Q: How does an antibody grip a helical surface where greasy side chains lie among lysines, arginine and aspartate? The target is the plasmid stabilization system protein ParE from Chryseobacterium, and the binder is an Fv.

Target: MKKVVWSVKAQKNYRDNLLYLKEFWTKKEIKKFMKAVDTAVVNISQNPYIGSAYEENIHYRKYLIVEQIYLYYRLTEKDEILLASFWNNYQNPEKLKKFLP

Starting design: VH: QVQLVESGGGVVRPGRSLRLSCAASGFTDLFYRMNWVRQAPGKGLEWVAYIIVLLDDKYYRDSVKGRFTISRDDSKNTLYLQMNSLRTEDTAVYYCARTGGDPNILGSPNYQRAVWGLGTTVTVSS VL: DIVMTQSPLSLSVTPGEPASISCRSSQSLLDRLGNSFLDWYLQKPGHSPQLLIYLASNRASGVPDRFSGSGSGTEYTLKISRVEAEDVGVYYCMQTYNTTLTFGQGTKLEIK

A model of the two together, with the target as the first chain:
């Protein structure tokens, strides 16, 4: 399994998504999202190529967490997994290209 | 600044009840645990219970399960510990503490800054 | 419950000299992602506990860099590179791996 590093942006995005979901989803749905994130991180650490290539920058891959929310990540030069962003597909895709490190 | 103030301690006989309160201020997110931790006279720290604020999930040490109930009133930003069927071994200073929450959220301010109250004393004696 | 065992339980140190405190857990505190769920606290005389180190090796906000944490799995160490008078108190390790939390017995640090 590869070491996983959470970027500051990914940490903030995860927290922001949880706060948004708390306003609109039940406790059960929030737990499902948190579990889906945990599962995604484990799966990516075991197989970094499990996500789809991000067309705008092929060094990044995306993994679907739940409806419309993707986790964007890449391998670093240290052979570690950098979690770069959680992105809701309803947002402007040109902003995503600029936000990725 | 986040502050925690405990109250509701006292001297009671075994089998009685007390309700501890912890007033919190300065909290701006939901990504932490609120804990009760106790310390018997001359002894070490002992965790009693916590609540995961985002989810309202509650966990207890085995020796208090069924006797103690942790709860939170979001509108008052207050944590409670209802202590029923008190025993002499429950005698301690009870601390309220905010600690880090989800282990997958590294760099959370709550991981970097645990906050503890000053404690409230509970004495259970005949 | 995960049992946390500290060593030594008491430590007397000359000011300016290093100190080292060990903590052993009855099972691994390391998750599959490499997080070690072990925190270090200091309780100064007459005060509430204060966080020193979180997740084995990260200094909490405002903690001097003379404090460092290390270790993984079942064995963890807190080091103080140069002990100062203000470091007097009882040091606790605490595991946060389980849904039930446990502290070590505490290590009392005194100045010679």
């Amino acid at each position: 399994m590869k070491k996983v590093v959470w970027s500051v942006k990914a940490q903030k995005n995860y927290r922001d998504n949880l706060l948004y979901l708390k306003e609109f989803w039940t406790k059960k749905e929030i737990k499902k999202f948190m579990k889906a994130v945990d599962t995604a991180v484990v799966n990516i650490s075991q197989n970094p190529y499990i996500g789809s290539a991000y067309e705008e920058n092929i060094h990044y891959r995306k993994y679907l967490i739940v409806e419309q929310i993707y986790l964007y990540y890449r391998l670093t030069e240290k052979d570690e997994i950098l979690l770069a962003s959680f992105w809701n597909n309803y947002q402007n895709p040109e902003k995503l290209k600029k936000f990725l490190p | 600044q986040v502050q925690l103030v405990e109250s509701g301690g006292g001297v009671v006989r075994p089998g009685r009840s007390l309700r501890l309160s912890c007033a919190a201020s300065g909290f701006t997110d939901l990504f932490y645990r609120m804990n009760w931790v106790r310390q018997a006279p001359g002894k070490g720290l002992e965790w009693v219970a916590y609540i995961i604020v985002l989810l309202d999930d509650k966990y207890y040490r085995d020796s208090v399960k069924g006797r103690f109930t942790i709860s939170r009133d979001d509108s008052k930003n207050t944590l409670y510990l209802q202590m029923n069927s008190l025993r002499t071994e429950d005698t301690a200073v009870y601390y309220c503490a905010r600690t880090g929450g989800d282990p997958n959220i590294l760099g959370s301010p709550n991981y970097q800054r645990a906050v503890w109250g000053l404690g409230t004393t509970v004495t259970v004696s005949s | 419950d995960i049992v946390m065992t500290q060593s030594p339980l008491s430590l007397s140190v000359t000011p300016g000299e290093p100190a080292s405190i060990s903590c052993r857990s009855s099972q691994s505190l390391l998750d599959r992602l490499g997080n070690s769920f072990l925190d270090w606290y200091l309780q100064k005389p007459g005060h509430s506990p204060q966080l020193l180190i979180y997740l084995a090796s990260n200094r909490a906000s405002g903690v001097p860099d003379r404090f460092s944490g290390s270790g993984s799995g079942t064995e963890y160490t807190l080091k103080i590179s140069r002990v100062e008078a203000e470091d007097v108190g009882v040091y606790y390790c605490m595991q946060t791996y389980n849904t039930t939390l446990t502290f070590g017995q505490g290590t009392k640090l005194e100045i010679k």

A: It has to cover nonpolar surface while leaving charged groups access to water or a partner. At the start, heavy L30, F31, L54 and L55 lie along the target's stretch from R15 to K31, and heavy D57 pairs with the target's K27 and K31. CDR-H3 reaches the target's W6, Y14, R15 and D38. Numbering is sequential along each chain; binder residues are marked heavy or light, and the rest are the target's. All structures and effects on binding here are computed, not measured.

Q: I'm tempted to drop heavy G100E from the panel. Would that mean missing a better binder?

A: No, it is predicted to bind about the same. Neither glycine nor glutamate at this CDR-H3 position keeps a contact with the target, so the new charge seems to have nothing to act on. The starting design remains the best design so far.

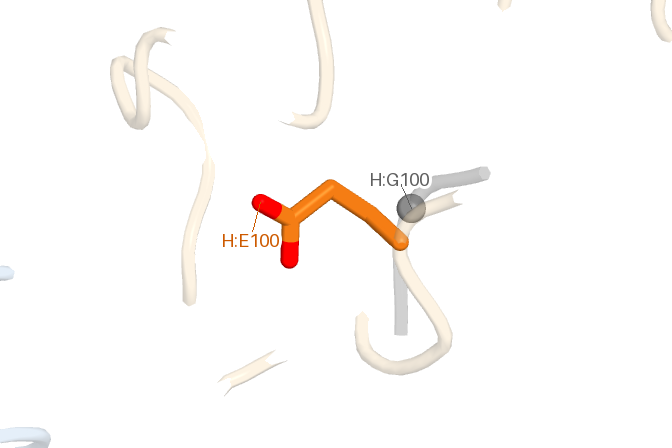
Heavy G100E, with the old side chain gray and the new one orange; target residues, blue in close-ups, are too distant to appear here. Here and below, any dashes link polar atoms that lie close in one sampled model; a bond that most other predictions lack is treated as absent in the text.

Q: Is the heavy F31K design a stronger binder?

A: No, it is predicted to be far weaker. Heavy F31, in CDR-H1, rests against R15, L18 and L19, whereas the lysine design has no reliable placement on the target. A positive charge probably suits neither the leucines nor the neighbouring arginine.

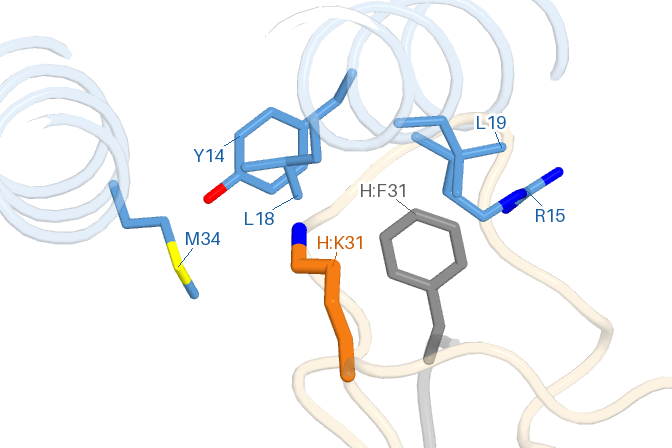
Heavy F31K laid onto the earlier design's pose, with target Y14, R15, L18, L19 and M34.

Q: Does heavy G101W+N104K compromise recognition of the target?

A: No, predicted recognition improves, and this becomes the best design so far. Heavy G101 has no lasting contact, while tryptophan lies against M34, whose flexible, sulfur-containing side chain suits an aromatic ring. Heavy N104 touches W6 and hydrogen-bonds to D38; lysine forms a salt bridge with D38 instead. Either edit could supply the gain, and both are carried forward.

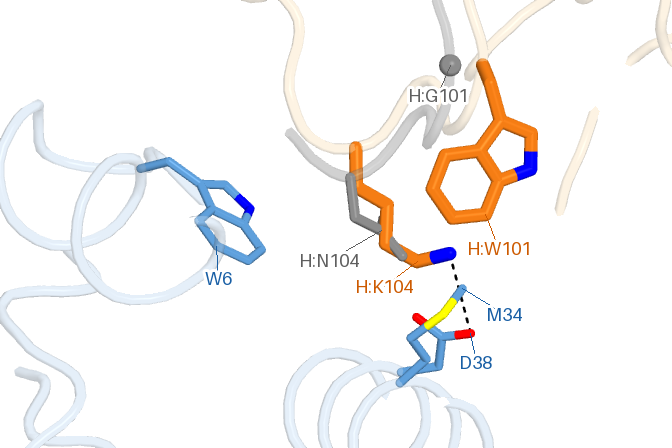
Heavy G101W+N104K, with target W6, M34 and D38.

Q: What's the verdict on heavy L55D+I105T?

A: Unfavourable, with much weaker predicted binding. Heavy L55, in CDR-H2, nestles against I30, K31 and M34 and makes a backbone hydrogen bond to K27, while heavy I105 leans on Y14. The edited design finds no convincing fit. Making nonpolar contacts charged or polar is a likely cause, though the two effects can't be separated.

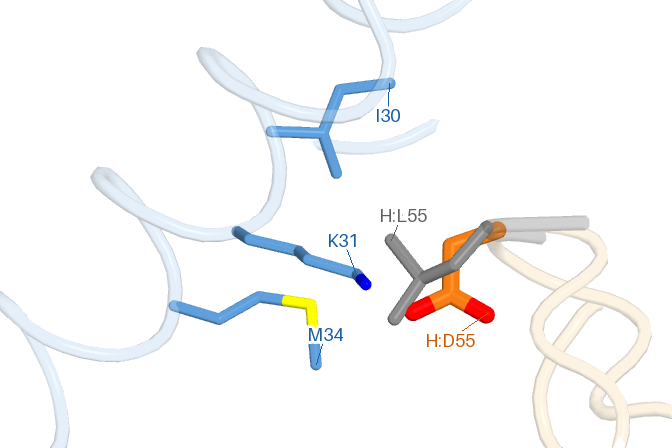
Heavy L55D, with target I30, K31 and M34.

Q: Suppose heavy F31G+W101L were introduced. What would happen to binding?

A: It would probably weaken sharply, and how this design would sit is uncertain. Glycine removes the side chain covering R15, L18 and L19, and leucine offers M34 less surface than tryptophan does. Lost packing plausibly explains the decline, but neither edit can be singled out.

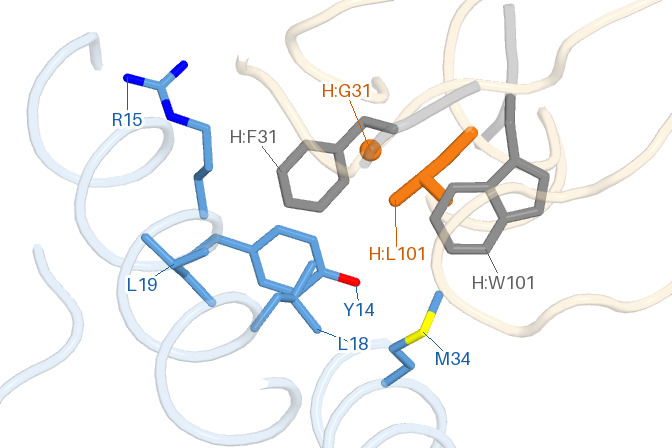
Heavy F31G+W101L, with target Y14, R15, L18, L19 and M34.

Q: Is heavy L30R worse at binding than the best design so far?

A: No, they're predicted to be comparable. Leucine touches L19 and K22, while arginine settles on no target residue. Elsewhere, heavy K104 picks up V37 and light L33 picks up D38, while heavy L55 loses its backbone hydrogen bond to K27. The leucine's contacts appear dispensable, or are offset by these changes. The edit isn't kept.

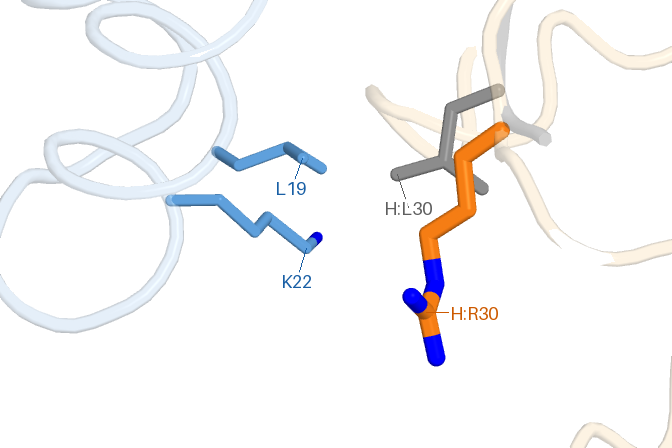
Heavy L30R, with target L19 and K22.

Q: Would I miss a better binder by dropping heavy L54R?

A: No, drop it; computed binding declines steeply. Heavy L54 sits among L18, K22 and I30, with a backbone hydrogen bond to K22. With arginine, no dependable arrangement emerges. Its long, charged side chain probably fits this nonpolar patch poorly and may be repelled by K22.

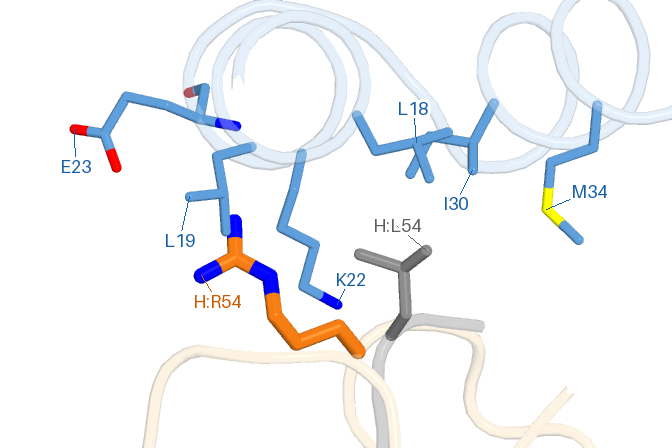
Heavy L54R laid onto the earlier design's pose, with target L18, L19, K22, E23, I30 and M34.

Q: Does heavy L54D+I105D make a stronger binder?

A: No, the prediction is a far weaker one, with no trustworthy placement. Aspartates replace the leucine against L18, K22 and I30 and the isoleucine against Y14. Stripping water from a carboxylate is costly, and any attraction to K22 apparently fails to compensate. This fits a need for nonpolar character at heavy 54, although heavy I105D may share the blame.

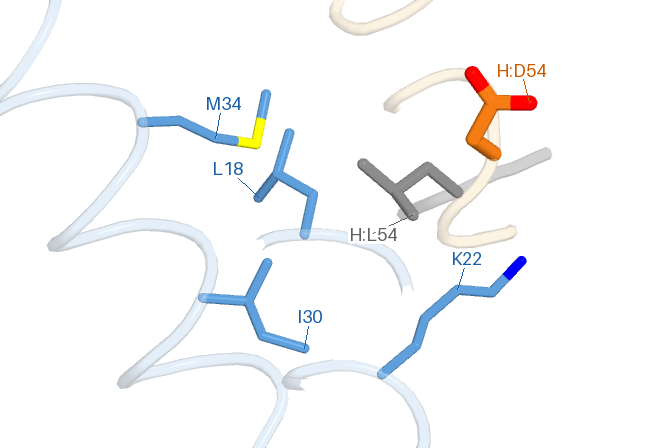
Heavy L54D, with target L18, K22, I30 and M34.

Q: Does heavy F31L compromise recognition?

A: No, modelled recognition improves greatly, making this the best design so far. Leucine meets the same R15, L18 and L19 as phenylalanine. Around it, heavy L55 gains packing against K27, and heavy D102 against Y14 and M34, while heavy L30 lets go of L19. The smaller side chain may keep the patch covered while letting other loops settle closer, though the contacts alone don't establish that. It is carried forward with heavy G101W+N104K.

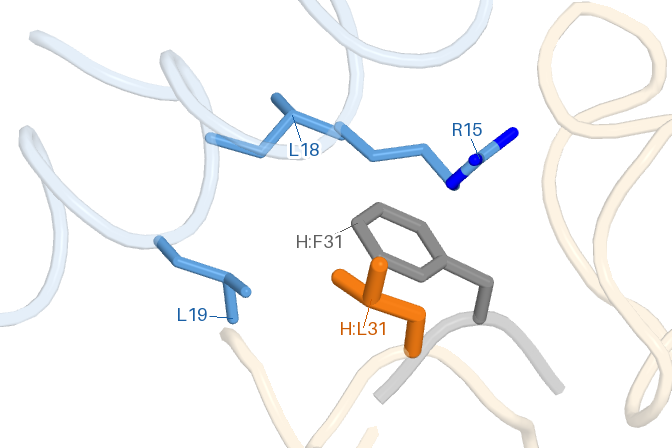
Heavy F31L, with target R15, L18 and L19.

Q: What's the verdict on heavy L31K+L55I?

A: Unfavourable: predicted binding is far weaker, and the bound arrangement is unresolved. Lysine puts a charge where leucine covers R15, L18 and L19. Isoleucine stays nonpolar but branches nearer the backbone, changing the shape offered to K27, I30 and K31. The result for heavy F31K makes lysine the likelier cause, but doesn't clear isoleucine.

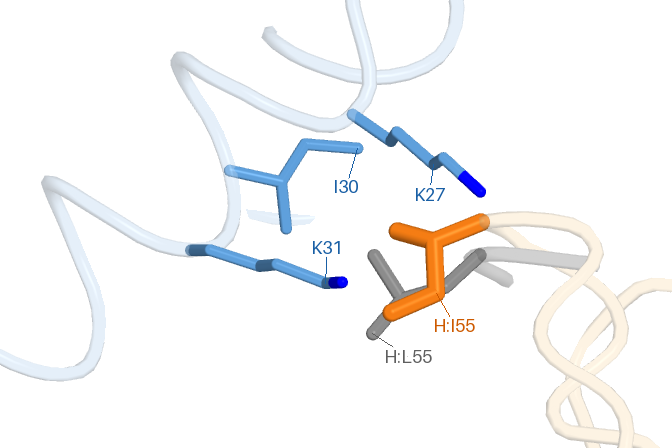
Heavy L55I laid onto the earlier design's pose, with target K27, I30 and K31.

Q: Suppose the binder carried heavy W101G+D102L. What would happen?

A: Binding would probably weaken a great deal. Glycine gives up the tryptophan's contact with M34. Heavy D102 hydrogen-bonds to Y14 and lies against Y14 and M34, whereas leucine only grazes M34. The binder shifts, and despite some new contacts, heavy L31 loses L19 and heavy K104 loses W6 and its hydrogen bond to Y14. The original pair may help position the whole interface.

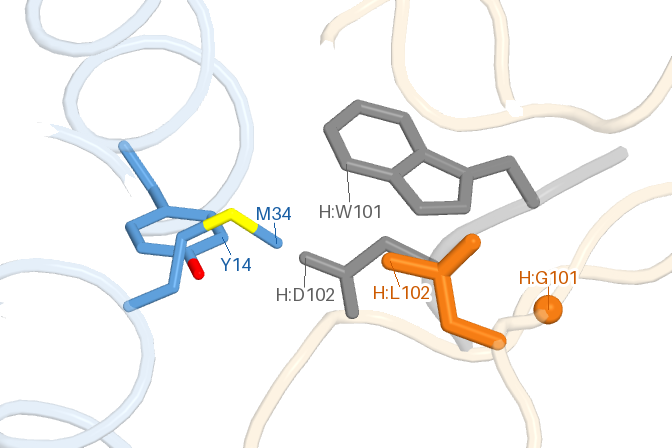
Heavy W101G+D102L, with target Y14 and M34.

Q: Is heavy I105W+S108Q worse at binding than the best design so far?

A: Yes, far worse in the predictions. Heavy I105 rests on Y14 and R15, but tryptophan holds no stable contact. Heavy S108 has no regular partner, and glutamine merely brushes Q11 and R15. The binder moves, parting heavy D102 from Y14 and heavy L31 from L19. Perhaps the loop cannot accommodate the extra bulk in its former position.

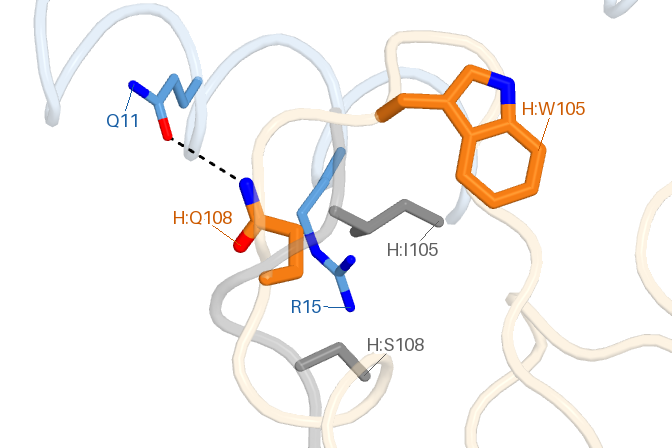
Heavy I105W+S108Q, with the old binder laid onto the new pose beside target Q11 and R15.

Q: I'm tempted to leave out heavy L31R. Would I lose a better binder?

A: No, binding is expected to fall sharply. Leucine's fit against R15, L18 and L19 gives way to a design that can't be placed with confidence. As with lysine, the likely trouble is a positive charge over leucines and close to R15.

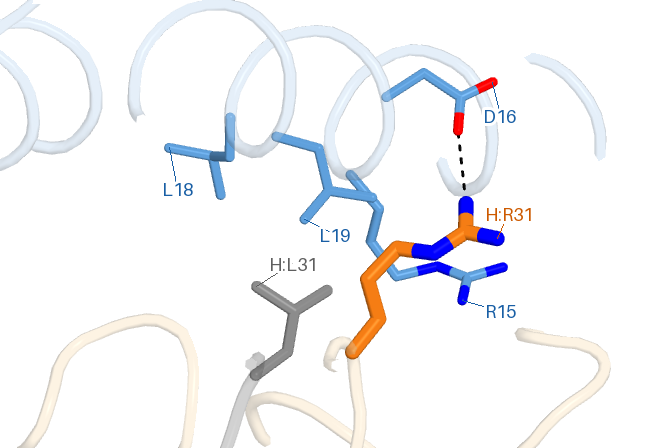
Heavy L31R, with target R15, D16, L18 and L19.

Q: Is the heavy K104T design a stronger binder?

A: No, it is computed to be much weaker. In the best design so far, heavy K104 lies along W6, Y14 and V37, hydrogen-bonds to Y14 and forms a salt bridge with D38. Threonine hardly reaches D38. Heavy D102 also loses M34 and light L33 loses D38, and new contacts elsewhere don't make up the difference. This single edit suggests that lysine's combination of reach and charge matters.

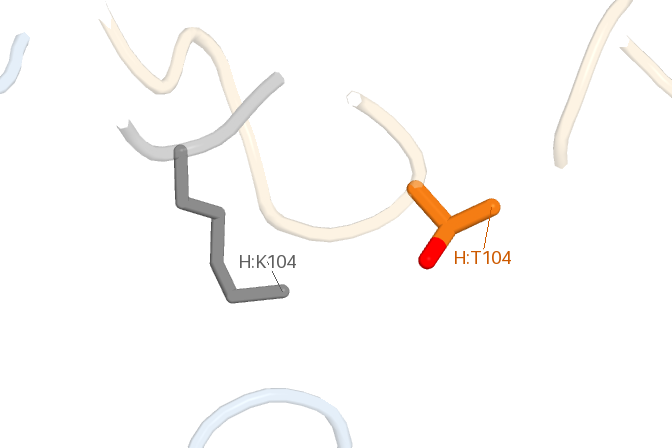
Heavy K104T, with the old binder laid onto the new pose and no target residue near enough to draw.

Q: Does light R32Y compromise recognition?

A: Yes, predicted recognition is weaker. Arginine and tyrosine at this CDR-L1 position both lie against V42, so the contacts don't explain the loss. Arginine stays.

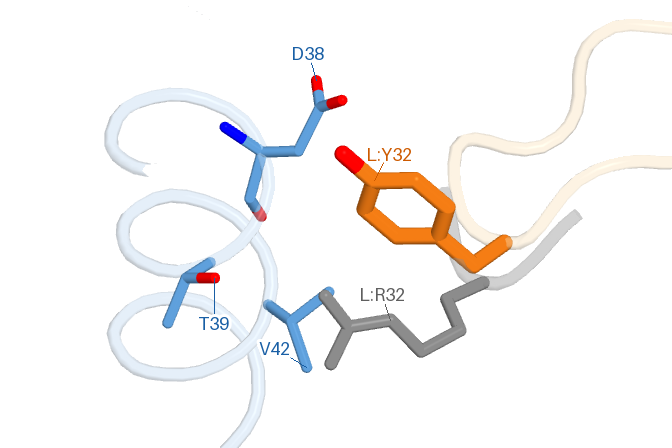
Light R32Y, with target D38, T39 and V42.

Q: Which design ranks highest overall?

A: Heavy F31L+G101W+N104K, which is predicted to bind far better than the start and has a confidently modelled interface.

Its sequence: VH: QVQLVESGGGVVRPGRSLRLSCAASGFTDLLYRMNWVRQAPGKGLEWVAYIIVLLDDKYYRDSVKGRFTISRDDSKNTLYLQMNSLRTEDTAVYYCARTGWDPKILGSPNYQRAVWGLGTTVTVSS VL: DIVMTQSPLSLSVTPGEPASISCRSSQSLLDRLGNSFLDWYLQKPGHSPQLLIYLASNRASGVPDRFSGSGSGTEYTLKISRVEAEDVGVYYCMQTYNTTLTFGQGTKLEIK

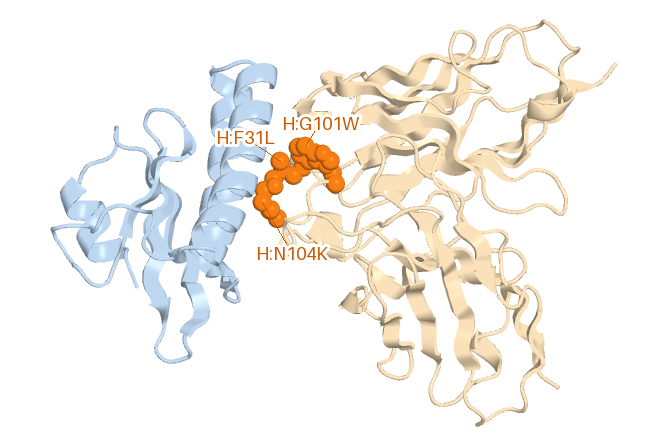
The whole final complex, with the target pale blue, the binder pale orange and the side chains that differ from the start as orange spheres.

Q: What does this target want from a binder?

A: The predictions favour medium-sized nonpolar side chains along its helices: leucine at heavy 31 against R15, L18 and L19, where it outranks phenylalanine, and leucine at heavy 54 against L18, K22 and I30. Heavy L55 extends that surface, and heavy D57 pairs with K27 and K31, though no edit tests the aspartate.

In CDR-H3, they favour a long, positive side chain at heavy 104 that reaches D38. They also support an aromatic ring at heavy 101 over M34, a hydrogen-bond acceptor at heavy 102 for Y14, and isoleucine at heavy 105 against Y14 and R15. The evidence for those positions, as for heavy 55, comes only from paired edits.

Heavy 30 and 100 each tolerate a charged replacement without predicted benefit. The things to avoid are positive charge at heavy 31 or 54, a short side chain such as threonine at heavy 104, and tyrosine at light 32. Less certainly, the predictions also discourage aspartate at the nonpolar contacts, glycine at heavy 31 or 101, and extra bulk around heavy 105.